Antibody Fv variants against a bacterial thioredoxin

The target is a bacterial thioredoxin, a small protein that reduces disulfide bonds. The site comprises its active-site loop, the helix that follows, and a neighbouring hydrophobic patch.

Target sequence: MPTVELTKENFEQTVTGSEIVLIDFWTGWCGPCRMFGPVYEKAAERHQDIVFGKVDTEAQPELAGAFQISSIPTLMAVRDRTVLYAQPGALPPQALEELIARIRSVDMDDVHRQAATRAAERN

Starting Fv: VH: QVQLVESGGGVVRPGRSLRLSCAASGFTVSDYSMNWVRQAPGKGLEWVAYIEKKSDRKYYRDSVKGRFTISRDDSKNTLYLQMNSLRTEDTAVYYCARNDDFEKESGFIFYAMAVWGLGTTVTVSS VL: DIVMTQSPLSLSVTPGEPASISCRSSQSLQLSEDDSLLDWYLQKPGHSPQLLIYLASNRYSGVPDRFSGSGSGTEYTLKISRVEAEDVGVYYCMQQFEYPLTFGQGTKLEIK

In silico complex, binder last:
């Protein structure tokens, strides 16, 4: 499964339509982004149950702004509509695989329970 | 075996156009990212333009944006630089250069301009 | 744009003696702790540039082992342990951290 170009038009349906979505915020003039791209695309081939999205921050400034992207590349992981990871920097292949394994192992019922508890306590 | 040969340089007046060609042999031009680099007489190297392998993604130095266009023709295995609205400060030897891939133990792939052409001279004068 | 500053701009060396060329960038060129996005080129008189060192310290194929590169962050060095007559030319550092790609001013190496 190839990576998916994300735009302001398809972003919401992509994120809500899949259990796990990774998002690479990048641009072509960025050296580290060019180095990370092949790593990300090889991971997409190995993990066909995960959507590997890419946001070109020059073509999609509104998306980049909405997520307050101030450094590229930035990798974000969303599972069950919850952001579980958002960090700047290019990951080498082993680190990306370790991140994916960690995202898969998260107890999402517990994550949602904790979120509901925090919302109730604020009010 | 691998070779790049530029042509199309010459002497022109300001405001005119030239098209430089970079003929590749021993490899397929679209399999590699390619650059144009220039050198004014007695001066250092200056990167001009880039075209990404297998795509139309291109980058230019600011002083040539809107005037220069990098392109390639796969049927002729040739890289081009279309230079419009030439200025005296564009006077230089122009080189084409191929990015080669270098894989490190980390698993990242790096790039460097490992194959250079012989250069073609452009002189812009009134 | 990332500014690359070389020193010295000219160097005259007795054959067999060492040479050292410095390159400083206006911002860090680090991809990672171990990887710097800086390359070195040599242009011999009357010739096209040739790649010497990629990623700060890796010798390109066919480059003699008397050439070595080092550095990280914003400061980089090219060293020649014993200069030979064939090493004459202009040495350039170049950053590939972002476009536009930018070169240093060049260091002309001559034999005394």
């Amino acid at each position: 499964m190839p990576t998916v170009e994300l735009t302001k038009e398809n972003f919401e349906q992509t994120v809500t339509g899949s259990e796990i979505v990774l998002i690479d915020f990048w641009t072509g003039w960025c050296g580290p982004c060019r180095m990370f791209g092949p790593v990300y695309e090889k991971a997409a081939e190995r993990h066909q149950d995960i959507v590997f999205g890419k946001v070109d921050t020059e073509a999609q400034p509104e998306l980049a702004g909405a997520f307050q992207i101030s450094s590229i590349p930035t990798l974000m992981a969303v599972r069950d509509r919850t952001v579980l990871y958002a960090q700047p920097g290019a990951l080498p292949p082993q680190a990306l695989e370790e991140l994916i394994a960690r995202i898969r192992s998260v107890d999402m019922d517990d994550v949602h329970r904790q979120a509901a508890t925090r919302a109730a306590e604020r009010n | 075996q691998v070779q790049l040969v530029e042509s199309g340089g010459g002497v022109v007046r300001p405001g005119r156009s030239l098209r430089l060609s970079c003929a590749a042999s021993g490899f397929t031009v679209s399999d590699y990212s390619m650059n144009w680099v220039r050198q004014a007489p007695g001066k250092g190297l200056e990167w001009v333009a880039y075209i990404e392998k297998k795509s139309d993604r291109k980058y230019y130095r600011d002083s040539v944006k809107g005037r220069f266009t990098i392109s390639r023709d796969d049927s002729k295995n040739t890289l081009y630089l279309q230079m419009n609205s030439l200025r005296t400060e564009d006077t230089a030897v122009y080189y084409c250069a191929r990015n080669d891939d270098f894989e490190k133990e980390s698993g990242f792939i790096f790039y460097a301009m490992a194959v250079w052409g012989l250069g073609t001279t452009v002189t812009v004068s009134s | 744009d990332i500014v690359m500053t070389q020193s010295p701009l000219s160097l005259s060396v007795t054959p067999g003696e060492p040479a050292s060329i410095s390159c400083r960038s206006s911002q860090s060129l680090q991809l990672s702790e171990d990887d710097s996005l800086l390359d070195w080129y040599l242009q011999k008189p009357g010739h096209s540039p040739q790649l010497l060192i990629y990623l700060a310290s890796n010798r390109y194929s066919g480059v003699p082992d008397r050439f070595s590169g080092s550095g990280s962050g914003t400061e980089y060095t090219l060293k020649i342990s014993r200069v030979e007559a064939e090493d004459v030319g202009v040495y350039y550092c170049m950053q590939q951290f972002e476009y536009p790609l930018t070169f240093g001013q060049g260091t002309k190496l001559e034999i005394k």

All structures and changes in binding described here are computed, not measured in the laboratory. Antibody residues carry the prefix H: or L: for the heavy or light chain, target residues have no prefix, and numbering is sequential along each chain. In the starting model, CDR-H2 meets W26, G28 and W29, CDR-H3 covers the patch around M35, and CDR-L1 and CDR-L3 lie along the stretch from W29 to M35. Each variant is compared with the parent sequence, the best design up to that point.

L:E98->D shortens a CDR-L3 glutamate that rests against W29. The variant underperforms in silico and yields no reliable model of the complex. Since the charge is preserved, the shorter reach toward the tryptophan ring is a possible cause.

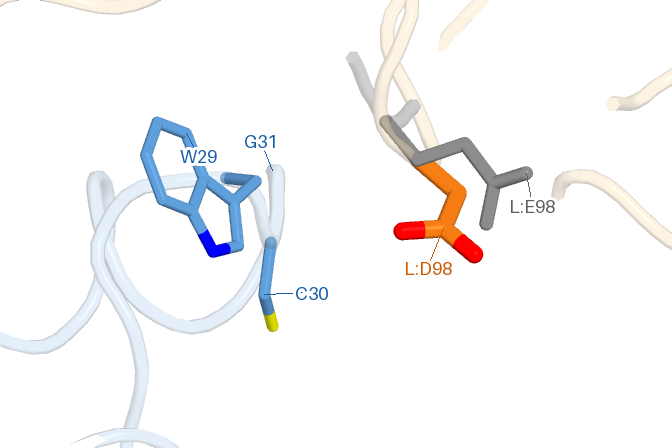
L:E98->D beside target W29, C30 and G31, with the old side chain in gray, the new one in orange and target residues in blue. Dashes in these pictures mark polar contacts in a single prediction; only those that persist from model to model count as bonds in the text.

H:F108->E + L:F97->L replaces two aromatic residues. H:F108 in CDR-H3 contacts M35, V39, A90, L91 and P92, while L:F97 in CDR-L3 lies on P32 and shares a backbone hydrogen bond with G31. Predicted binding is greatly reduced, and the antibody cannot be placed with confidence. A carboxylate in a hydrophobic patch is probably costly, although the two mutations are not tested separately.

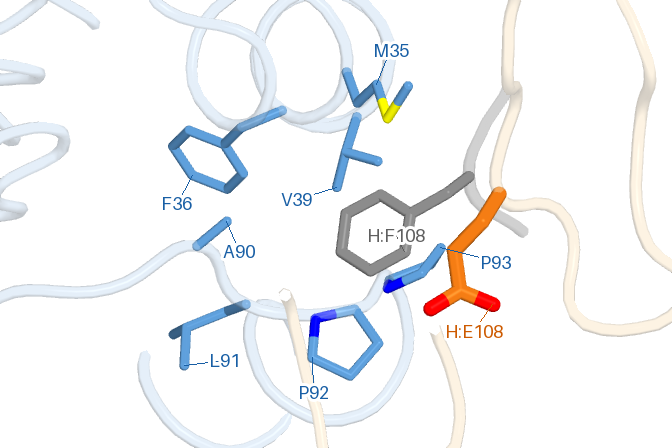
H:F108->E among target M35, F36, V39 and A90 to P93.

H:S33->D places an acid in CDR-H1, where the serine has no consistent contact with the target. This variant ranks better and becomes the parent sequence. The aspartate forms a salt bridge with R34, and H:Y111 gains contact with M35. Pairing with the positive arginine is the likely benefit.

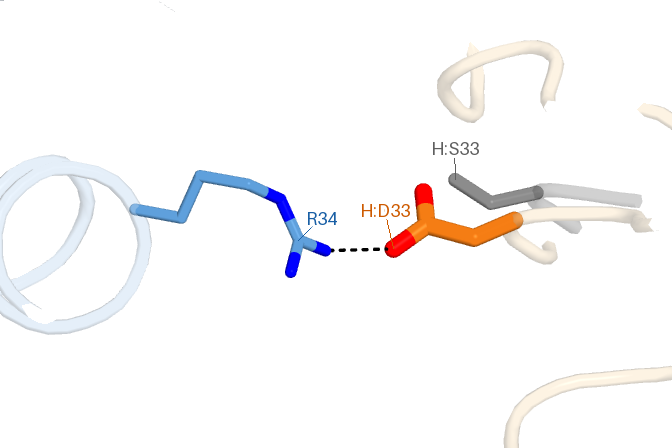
H:S33->D near target R34.

L:E98->R reverses the charge of the residue lying against W29. Predicted binding is essentially unchanged, and the glutamate stays. Arginine maintains the W29 contact, though L:L37 loses touch with G31. Taken with the aspartate variant, this suggests that length matters more than charge here.

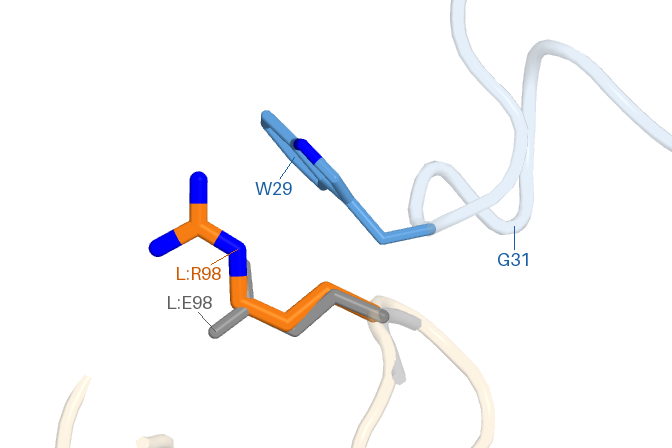
L:E98->R with target W29 and G31.

L:L37->I alters a CDR-L1 leucine that contacts G31, P32 and M35. The result is a poorer predicted binder. Isoleucine keeps P32 and M35 but loses G31, probably because branching closer to the backbone fits the start of the target helix less well.

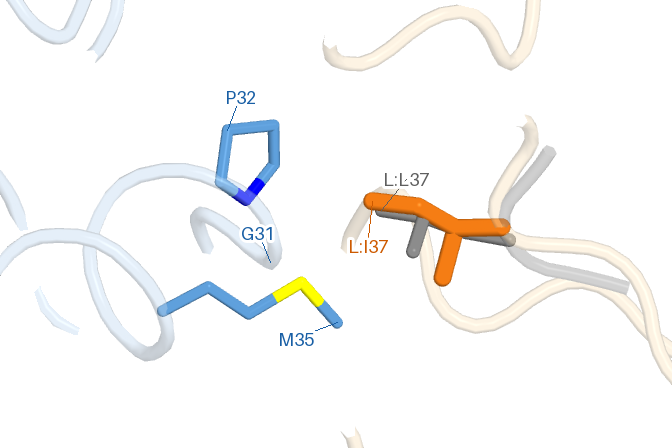
L:L37->I facing target G31, P32 and M35.

H:Y50->L + L:F97->T removes a CDR-H2 tyrosine that lies against R34 and hydrogen bonds to it, along with the ring covering P32. The pair ranks worse. Leucine only grazes R34, and threonine keeps the backbone bond to G31 but gives up P32. Contacts of H:F108 with M35 and of L:L37 with G31 also disappear. Loss of either ring could be responsible.

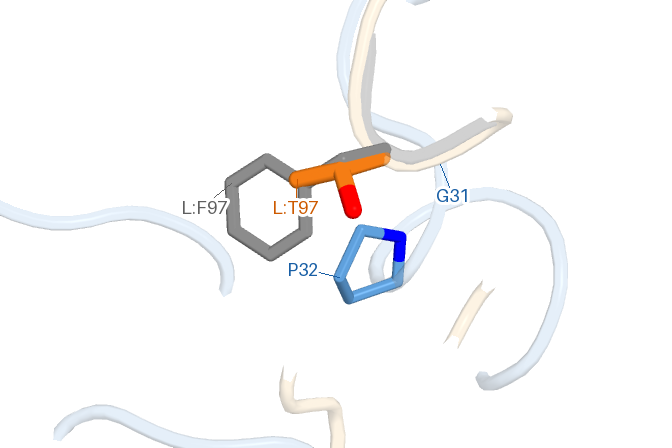
L:F97->T beside target G31 and P32.

L:F97->W enlarges the ring on P32, at the position whose backbone bonds to G31. The variant outperforms the parent sequence in silico and replaces it. Tryptophan keeps both interactions. Elsewhere, H:R57 gains contact with G28 and H:Y59 a hydrogen bond to the W29 backbone, while the H:D33 salt bridge to R34 is lost. Aromatic faces pack well against proline, and the broader indole may seat the antibody better on the loop.

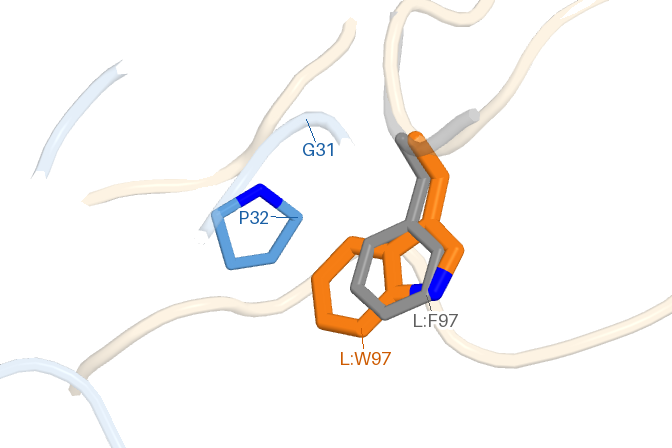
L:F97->W beside target G31 and P32.

H:Y111->D substitutes an acid for a CDR-H3 tyrosine that now leans on R34. The ranking is about the same, and the mutation is not retained. Aspartate forms a salt bridge with R34, which may simply compensate for the lost packing.

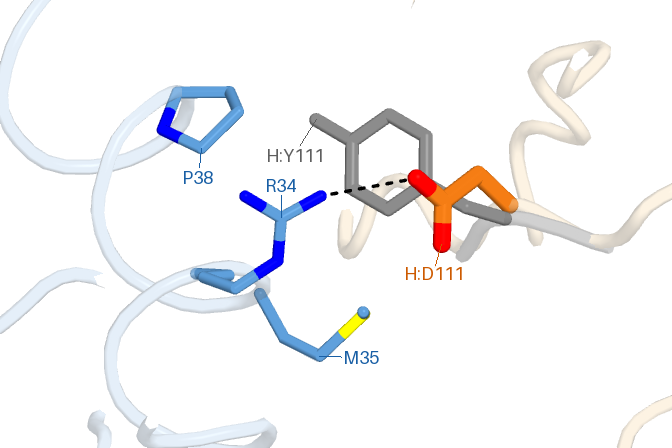
H:Y111->D with target R34, M35 and P38.

H:R57->T shortens a CDR-H2 arginine that lies along W26 and G28 and forms a salt bridge with D56. Predicted binding is reduced. Threonine makes no persistent contact, presumably because it has neither the reach to cover W26 nor the charge to pair with D56.

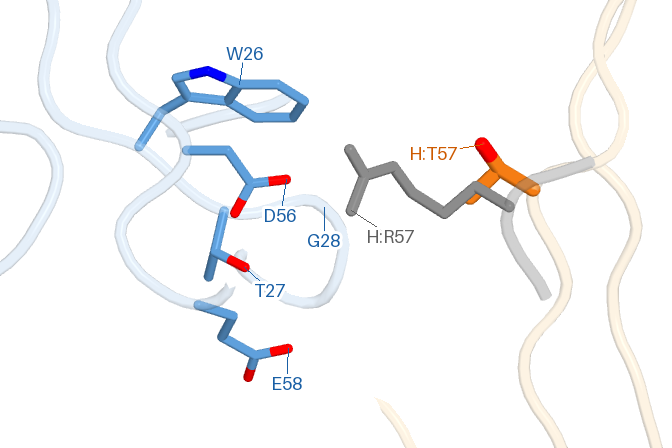
H:R57->T near target W26, T27, G28, D56 and E58.

H:F110->Y adds a hydroxyl to a CDR-H3 ring in contact with M35. Predicted binding is improved, and the mutation joins the parent sequence. Tyrosine stays against M35, and L:Y99 gains a hydrogen bond to R34. The new hydroxyl has no evident target partner, so the benefit may be indirect.

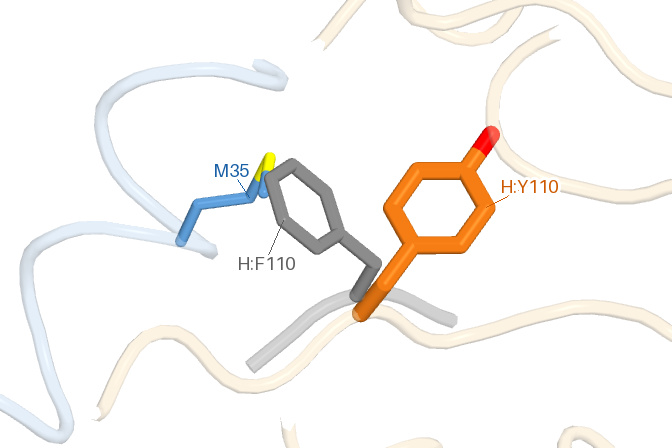
H:F110->Y next to target M35.

L:Y99->F removes the hydroxyl from a CDR-L3 tyrosine that hydrogen bonds to R34 and holds W29 through packing and a backbone bond. The variant ranks level with the parent sequence and is set aside. Phenylalanine keeps both W29 interactions and adds contact with G28. The R34 bond is lost, as are the H:R57 salt bridge to D56 and the H:Y59 bonds to the G28 and W29 backbone. The ring and main chain appear to matter more than the hydroxyl.

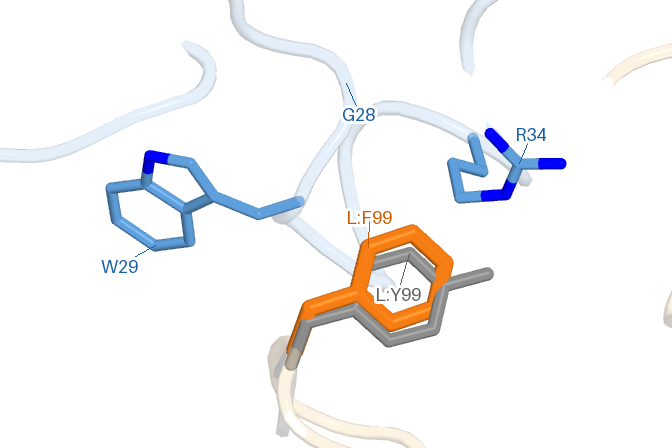
L:Y99->F with target G28, W29 and R34.

H:Y111->W + L:L31->D changes a tyrosine that now only brushes R34 and P38, and a CDR-L1 leucine that covers P32 and M35. The combination is expected to hurt binding. Tryptophan packs against R34, M35 and P38, and L:E33 reaches P92, but the aspartate retains only P32. H:Y59 also loses a hydrogen bond to E58, and L:L55 its contact with M35. A charge beside nonpolar M35 plausibly outweighs the added packing, though neither mutation is isolated.

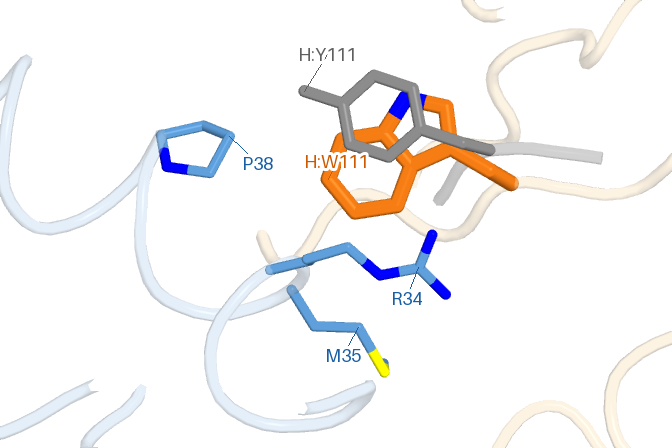
H:Y111->W with target R34, M35 and P38.

H:Y111->L puts an aliphatic side chain in place of the same tyrosine, at the fringe of R34 and P38. Predicted binding is about the same, so tyrosine remains. Leucine has no stable contact with the target, which suggests that this position contributes little.

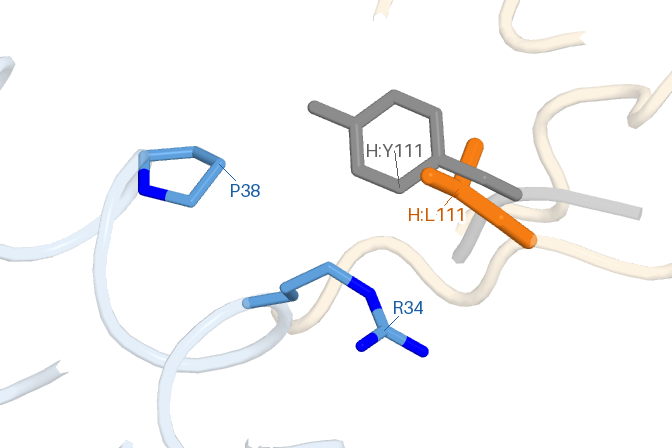
H:Y111->L near target R34 and P38.

L:Q96->D replaces a CDR-L3 glutamine in marginal contact with G31 and R34. The mutation is expected neither to help nor to hurt and is not carried forward. Aspartate forms a salt bridge with R34 while L:Y99 loses its hydrogen bond to that arginine, so one polar interaction seems to be traded for another.

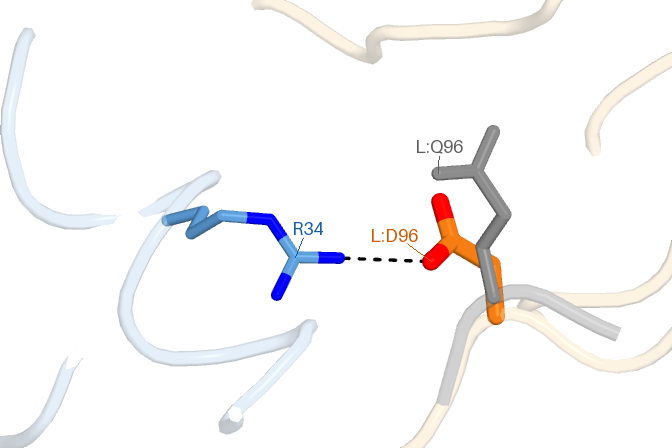
L:Q96->D beside target R34.

H:K104->T + L:L55->V changes a CDR-H3 lysine with no consistent target contact and a CDR-L2 leucine that touches M35. The variant ranks better, and both mutations enter the parent sequence. Threonine only skims M35, valine makes no lasting contact, and the L:Y99 hydrogen bond to R34 is lost. These contacts do not explain the gain, and neither mutation can be credited alone.

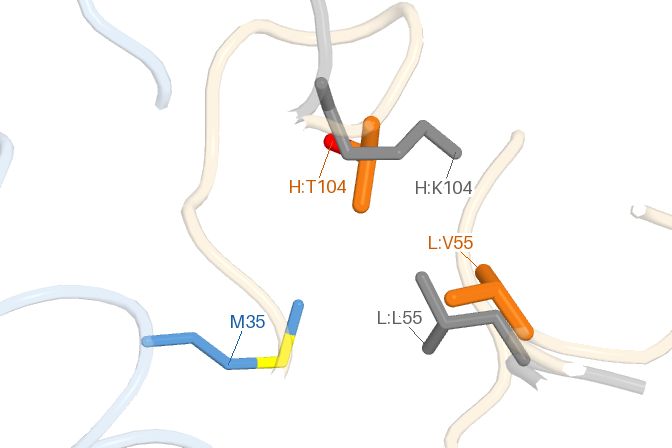
H:K104->T + L:L55->V around target M35.

L:Y99->F is tested in this new background, where the tyrosine packs against W29 and bonds to its backbone. Predicted binding is again unchanged, and tyrosine is kept. Phenylalanine preserves both interactions, and both it and H:Y50 gain contact with R34. These gains may be offset as H:R57 loses G28 and H:Y59 loses its packing and hydrogen bond with W29.

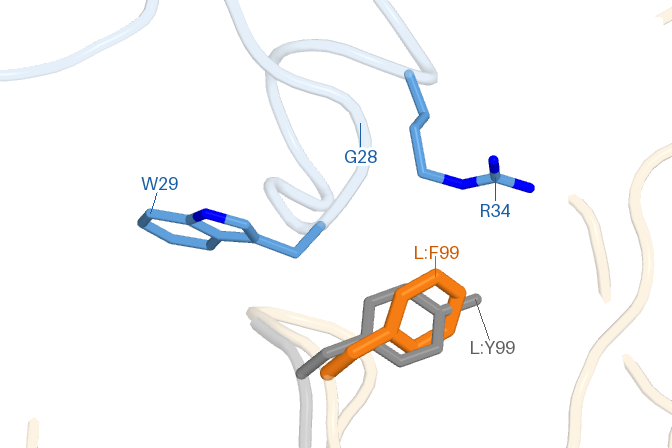
L:Y99->F alongside target G28, W29 and R34.

H:S106->Y + L:E98->L alters a CDR-H3 serine at the edge of P92 and P93, together with the glutamate on W29. The pair underperforms in silico. Tyrosine still only grazes the prolines, and leucine makes only slight contact with W29 and G31. Weaker packing on W29 would fit the other variants at L:98, but a cost from the tyrosine cannot be excluded.

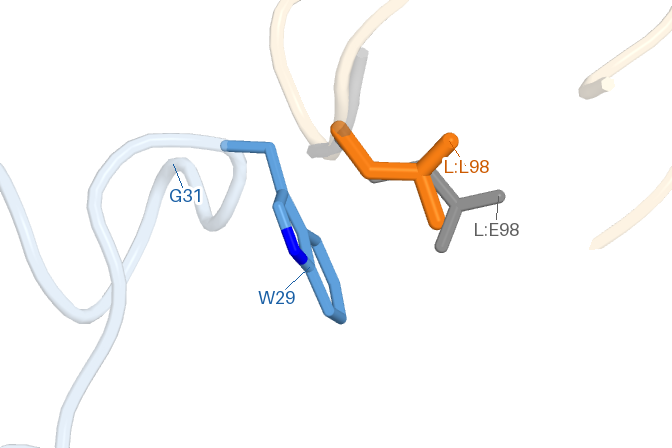
L:E98->L with target W29 and G31.

The best design overall carries H:S33->D + H:K104->T + H:F110->Y + L:L55->V + L:F97->W. It ranks far better than the starting Fv, and its interface is predicted with confidence.

Final Fv: VH: QVQLVESGGGVVRPGRSLRLSCAASGFTVSDYDMNWVRQAPGKGLEWVAYIEKKSDRKYYRDSVKGRFTISRDDSKNTLYLQMNSLRTEDTAVYYCARNDDFETESGFIYYAMAVWGLGTTVTVSS VL: DIVMTQSPLSLSVTPGEPASISCRSSQSLQLSEDDSLLDWYLQKPGHSPQLLIYVASNRYSGVPDRFSGSGSGTEYTLKISRVEAEDVGVYYCMQQWEYPLTFGQGTKLEIK

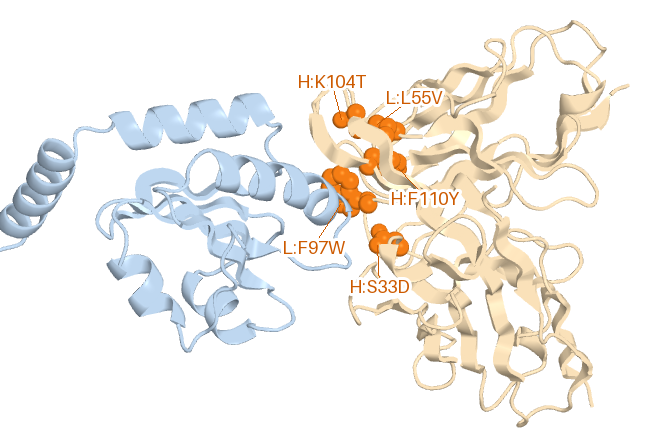
The final complex, with the target in pale blue, the Fv in pale orange and side chains that differ from the start as orange spheres.

Against this target, the predictions favor hydrophobic cover over P32, M35 and the adjoining patch. Phenylalanine at H:108 spans M35, F36, V39 and A90 to P92, with H:I109 on P38 and tyrosine preferred at H:110 on M35. Leucines at L:31 and L:37 cover P32 and M35, and tryptophan is the best residue tried at L:97, over P32. Around W29, the models favor a long side chain of either charge at L:98 and an aromatic ring at L:99, while the backbones of L:97 and L:99 bond to G31 and W29. In CDR-H2, arginine at H:57 covers W26 and pairs with D56 and E58, and H:Y59 hydrogen bonds to the loop backbone and E58.

An aspartate at H:33 is also favored, although its salt bridge does not persist, and acids offered to R34 from H:111 or L:96 bring no further predicted gain. The predictions argue against shortening H:R57 or L:E98 and against isoleucine at L:37. With less certainty, because the evidence comes from paired mutations, they also disfavor acids at H:108 or L:31 and small nonaromatic residues at H:50 or L:97.